# Fitting a minibinder to the exodeoxyribonuclease 7 small subunit

A helical surface that mixes nonpolar and charged side chains poses a chemical problem: a binder must cover the oily groups without stranding charges away from water. The target here was such a surface, on the exodeoxyribonuclease 7 small subunit from Actinomycetes.

Target sequence: MTPSSKDAPSTAQRAASYESARDELAEVVARLEAGGLSLDESLTLWERGEKLAAICTRFLDGARERVEQALRTAPDSGAADAGGDEPEA

Starting 64-residue binder: SIFKAKIERGKKILKKAKENDPELAELIKKYFKAAFAPLEENAGELSEEEKEALEEFIEFIEKA

Target Leu25, Val29, Leu32 and Trp46 offered nonpolar surface, while Glu50, Asp61 and Arg64 supplied charge. Each candidate was made from the incumbent, the best binder so far, and compared with it. All structures and binding outcomes were computed, not measured.

## Phe3→Asn and Gly10→Ser

Binder Phe3 rested on target Trp46, and Gly10 grazed target Glu50. Together, the substitutions enhanced predicted binding and were kept.

Asn3 had no steady partner and binder Tyr31 lost its hydrogen bond to target Trp46, but Ser10 made side-chain and backbone hydrogen bonds to target Glu50. These may have outweighed the losses, although neither substitution was tested alone.

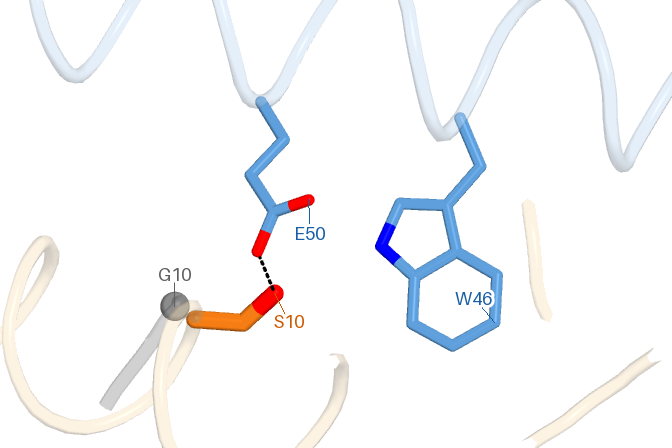
Gly10→Ser is shown beside target Trp46 and Glu50, with the old residue gray, the new one orange and the target's residues blue. These views use one predicted model apiece and draw its polar contacts as dashes; the description keeps to bonds found in a majority of the models.

## Asn20→Glu and Asn42→Ile

Binder Asn20 lay against target Leu60, and Asn42 against target Leu39. Introducing both substitutions gave looser predicted binding, and the incumbent stood.

The complex could not be modelled confidently, so any explanation is tentative. Glutamate may have been repelled by nearby target Asp61.

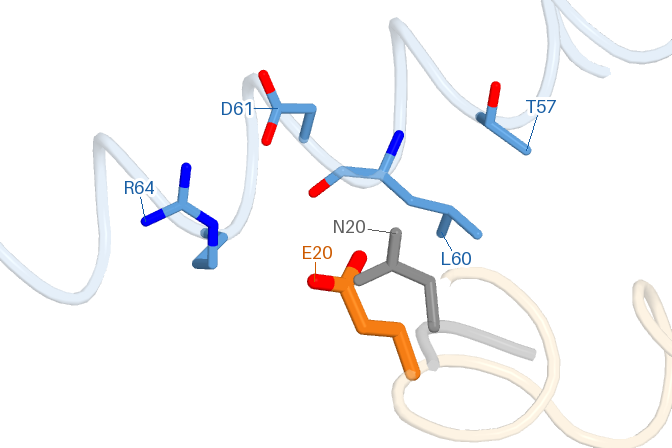
Asn20→Glu is shown with target Thr57, Leu60, Asp61 and Arg64.

## Leu39→Lys

The binder's Leu39 touched the target's Leu39 and Leu43. For lysine, the prediction was weaker binding than the incumbent's.

No reliable arrangement emerged, but placing a charge among leucines would plausibly cost hydration without offering a polar partner.

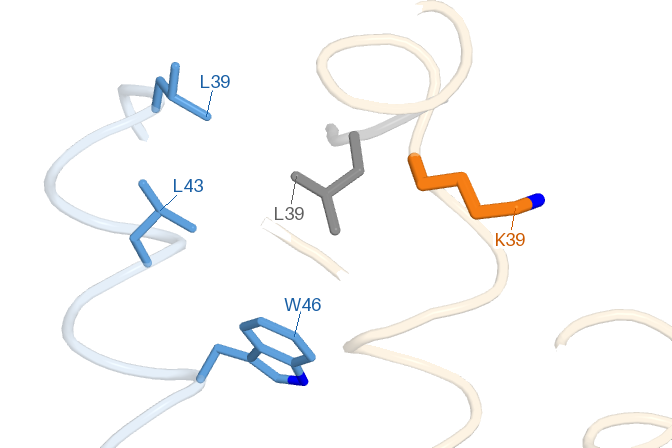
Binder Leu39→Lys is shown with target Leu39, Leu43 and Trp46.

## Tyr31→Phe

Binder Tyr31 sat among target Leu25, Val29, Leu32, Trp46 and Gly49, hydrogen-bonding to the backbone of Glu50. With phenylalanine in place, predicted binding rose, and this candidate became the incumbent.

The ring lost the hydrogen bond but kept its packing and added target Val28. Elsewhere, binder Phe57 reached target Trp46 as binder Phe36 left it. This largely nonpolar pocket apparently preferred a ring with no hydroxyl to bury.

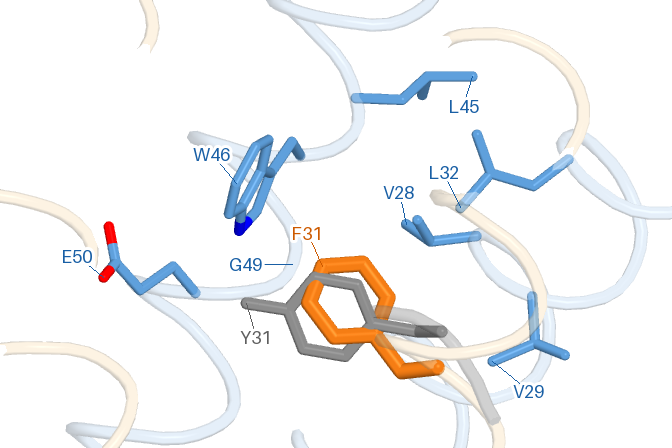
Tyr31→Phe is shown with target Val28, Val29, Leu32, Trp46 and Glu50.

## Phe31→Ile

Isoleucine was examined in place of binder Phe31, whose ring spanned the pocket from target Leu25 to Trp46. It diminished predicted binding and was dropped.

Ile31 retained target Leu25, Val29 and Gly49 but lost Val28, Leu32 and Trp46. Although both side chains are hydrophobic, the shorter, branched one probably filled the pocket less well.

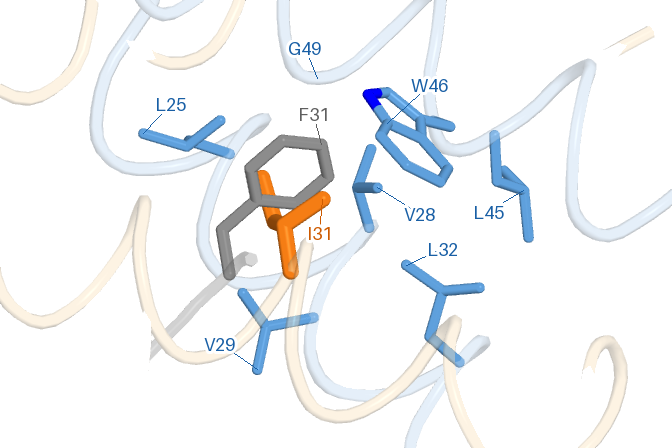
Phe31→Ile is shown with target Leu25, Val28, Val29, Leu32 and Trp46.

## Asp21→Ile

Asp21, in the loop between the binder's first two helices, touched target Leu60. Introducing isoleucine gave far looser predicted binding, so aspartate stayed.

Ile21 still touched that leucine, and binder Ala35 and Leu54 gained contact with target Trp46, so the contacts did not explain the loss. Aspartate often caps the start of a helix, a role isoleucine could not have filled.

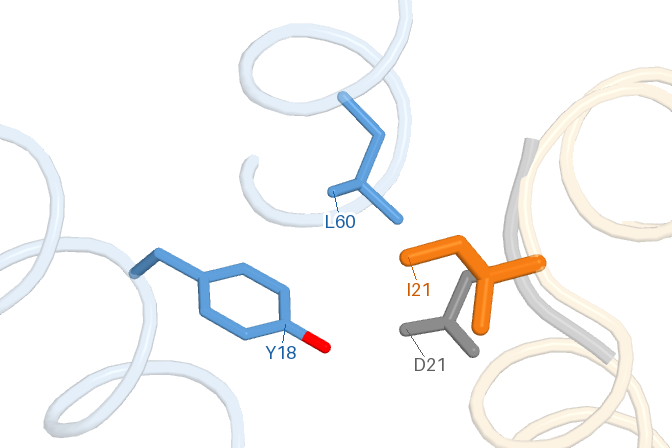
Asp21→Ile is shown with target Tyr18 and Leu60.

## Lys6→Asn and Ala35→Val

Binder Lys6 formed a salt bridge with target Glu47, and Ala35 touched target Leu32. The prediction for the pair was improved binding, and both were carried forward.

Asn6 only brushed target Glu50, which binder Arg9 now packed against. Val35 reached target Leu32 and Trp46, while binder Phe32 left the tryptophan. Valine's extra methyl groups may have repaid the lost bridge, though their contribution was not isolated.

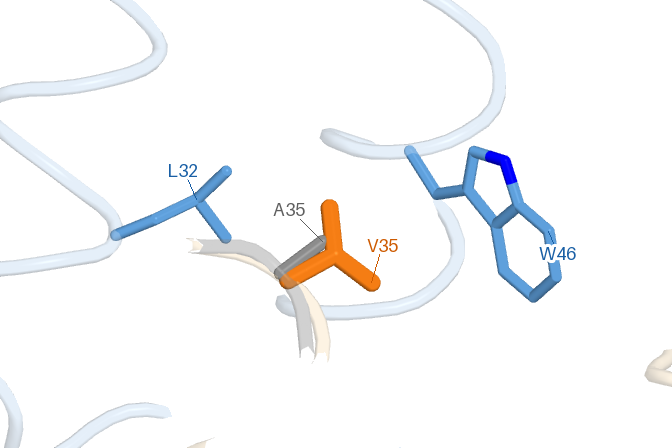
Ala35→Val is shown with target Leu32 and Trp46.

## Asn20→Leu and Ile28→Val

Binder Asn20 now hydrogen-bonded to target Arg64, and Ile28 rested on target Ala53. With both substitutions in place, predicted binding rose, giving a new incumbent.

Val28 kept its partner, while Leu20 lay across target Thr57, Leu60 and Asp61. Exchanging a hydrogen bond for broader packing was a plausible benefit, but the smaller valine may also have mattered.

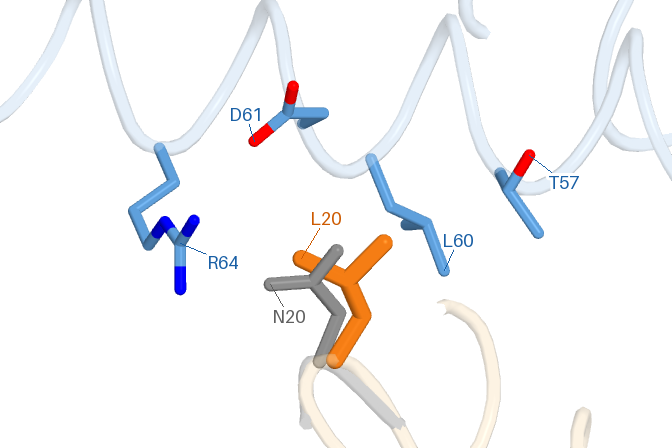
Asn20→Leu is shown with target Thr57, Leu60, Asp61 and Arg64.

## Asn3→Ile and Lys30→Arg

Binder Asn3 lacked a steady partner, and Lys30 leaned on target Val29. Predicted binding was diminished by the pair, which was discarded.

Ile3 reached target Trp46, and Arg30 added a salt bridge to target Glu33. However, binder Ile2 left the tryptophan, and Ser10 lost its backbone hydrogen bond to target Glu50. The new contacts may have come at the expense of better ones.

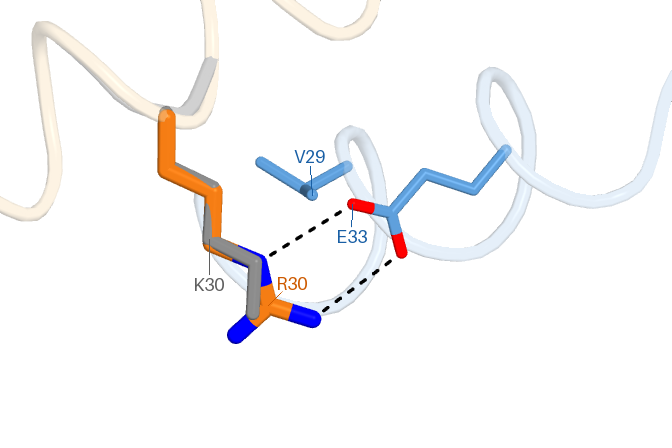
Lys30→Arg is shown with target Val29 and Glu33.

## Lys30→Arg and Pro38→Ala

Binder Lys30 touched target Val29, and Pro38 touched target Ser42. Introducing these substitutions left predicted binding about steady, and the incumbent remained.

Arg30 again bridged to target Glu33, but Ala38 merely skimmed target Leu32 and Ser42, and binder Val28 and Val35 each lost packing. Gains and losses may have cancelled.

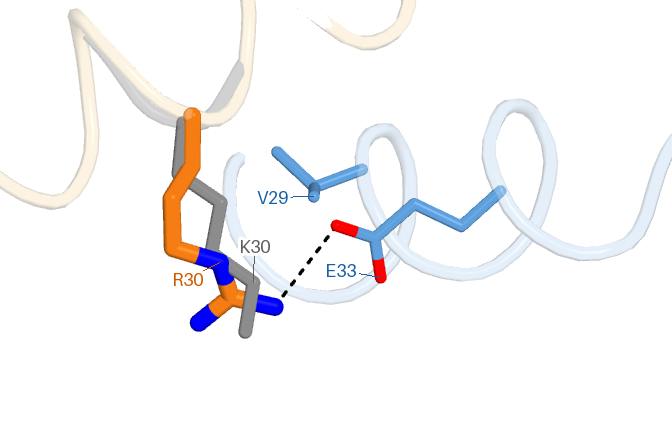
Lys30→Arg is shown beside target Val29 and Glu33.

## Glu8→Arg

Glu8, on the binder's first helix, had no lasting target contact. The prediction for arginine was essentially unchanged binding, and it was not adopted.

Arg8 found no partner either, which probably explains why reversing the charge mattered little.

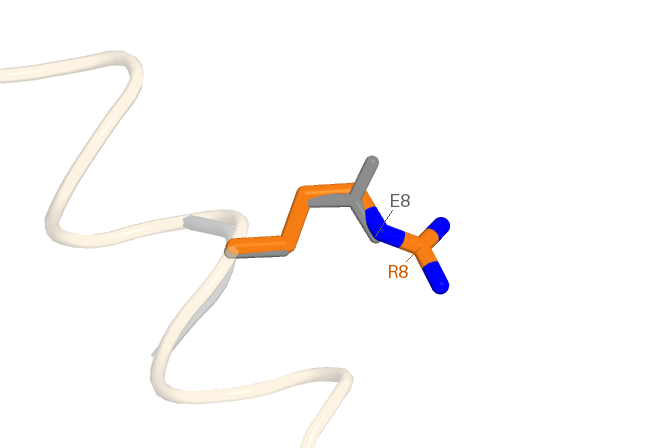
Glu8→Arg is shown with no target residue close enough to draw.

## Glu59→Lys

Glu59, on the binder's third helix, did not engage the target. With lysine in place, predicted binding stayed roughly level, and glutamate was retained.

Lys59 likewise lay outside the interface, presumably too distant to matter.

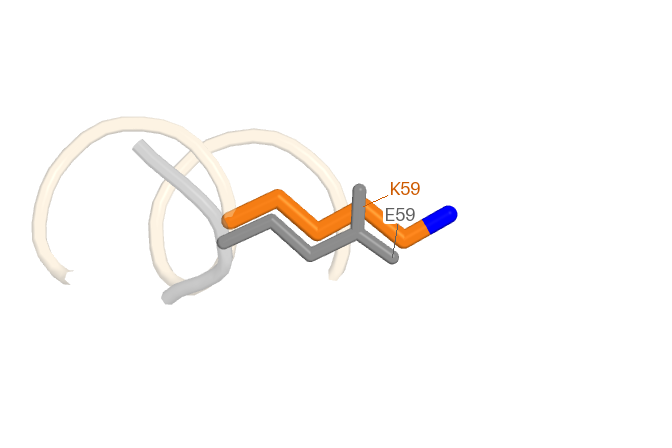
Glu59→Lys is shown with no target residue in drawing range.

## Lys16→Arg and Lys51→Ile

Binder Lys16 packed against target Thr57 and Asp61, forming a salt bridge with the latter, while Lys51 had no steady partner. Predicted binding was largely unaffected by the pair, and the incumbent stood.

Arg16 lost the packing but kept the bridge and, like lysine, sat near positively charged target Arg64. Ile51 remained unengaged. Preserving the bridge may have sufficed.

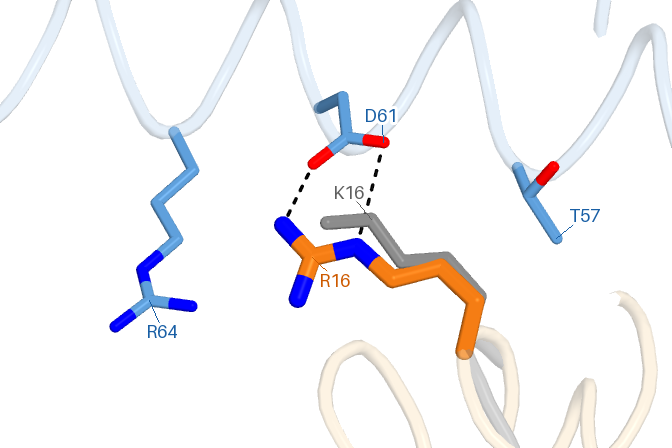
Lys16→Arg is shown with target Thr57, Asp61 and Arg64.

## Pro38→Ile and Glu45→Asp

Binder Pro38 met target Ser42, and Glu45 met target Leu39. Introducing both substitutions loosened predicted binding, so neither was kept.

Ile38 added target Leu32 and Leu37, but Asp45 had no steady contact, and binder Asn42 lost its hydrogen bond to the backbone of target Leu37. Either the shorter acid or the removal of proline could have unsettled this edge.

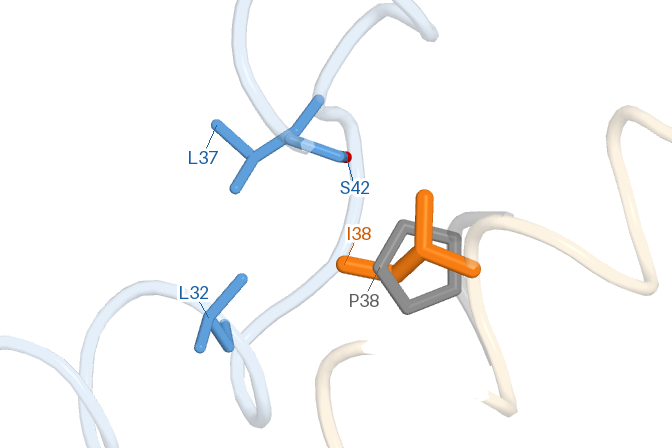
Pro38→Ile is shown with target Leu32, Leu37 and Ser42.

## Ile2→Phe and Phe31→Ile

Binder Ile2 and the pocket-filling Phe31 both touched target Trp46. The prediction for this candidate was binding far weaker than the incumbent's.

Phe2 scarcely reached the tryptophan, binder Ile7 left it, and Ile31 missed both it and target Gly49. The drop exceeded that seen earlier for Phe31→Ile alone, perhaps because more of the indole was uncovered, though the incumbent had also changed.

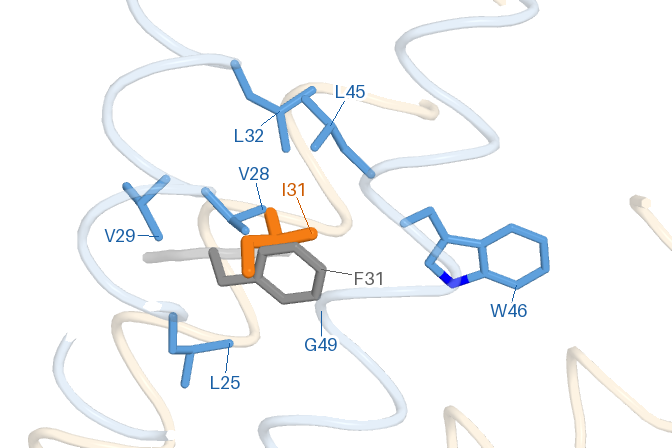
Phe31→Ile is shown with target Leu25, Leu32, Trp46 and Gly49.

## Phe31→Ile and Asn42→Gly

Binder Phe31 occupied the pocket, while Asn42 touched target Leu39 and hydrogen-bonded to the backbone of target Leu37. With both substitutions in place, predicted binding fell sharply, and the candidate was dropped.

Ile31 again missed target Trp46 and Gly49, Gly42 held no steady contact, and binder Ile2 and Ile7 both left the tryptophan. Losses in the pocket and at its edge probably compounded.

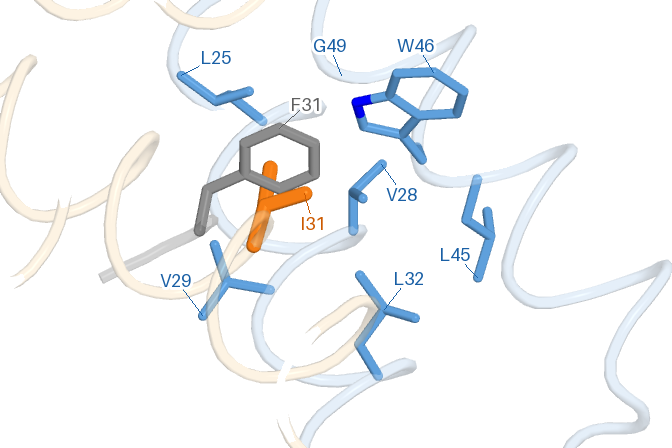
Phe31→Ile is shown with target Val28, Val29, Leu32 and Trp46.

## The final design

The best design carried Phe3→Asn, Lys6→Asn, Gly10→Ser, Asn20→Leu, Ile28→Val, Tyr31→Phe and Ala35→Val. Its interface was modelled confidently, and its predicted binding was far better than the starting binder's.

Final sequence: SINKANIERSKKILKKAKELDPELAELVKKFFKAVFAPLEENAGELSEEEKEALEEFIEFIEKA

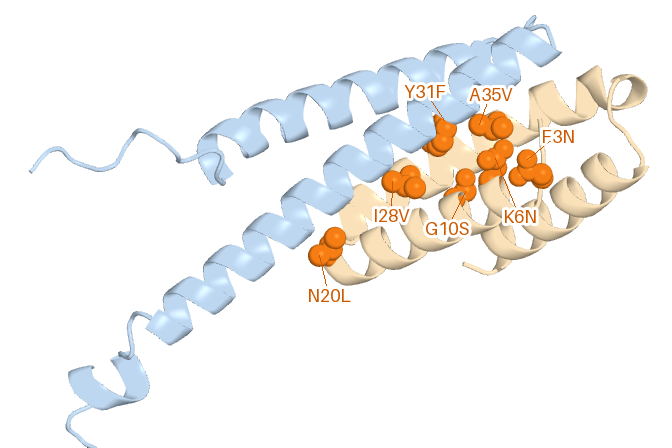
The final complex is shown with the target pale blue, the binder pale orange and side chains that differ from the start as orange spheres.

## What this target wants

The predictions favored nonpolar cover for target Trp46 and the adjoining pocket. The clearest preference was for phenylalanine at binder position 31, over tyrosine or isoleucine. Binder Ile2, Ile7, Val35, Leu39 and Phe57 completed the packing around the tryptophan, while Leu20 and Leu24 covered target Leu60.

The favored design also held specific polar partners: binder Ser10 for target Glu50, a positive side chain at binder position 16 for target Asp61, and binder Asn42 for the backbone of target Leu37. Support for these, as for Leu20 and Val35, came only from paired substitutions.

The predictions argued against lysine at binder position 39, isoleucine in place of Asp21, and the combination of Glu20 with Ile42. Reversing charges away from the interface offered no predicted gain, and neither did candidates that added a salt bridge to target Glu33 while losing contacts elsewhere.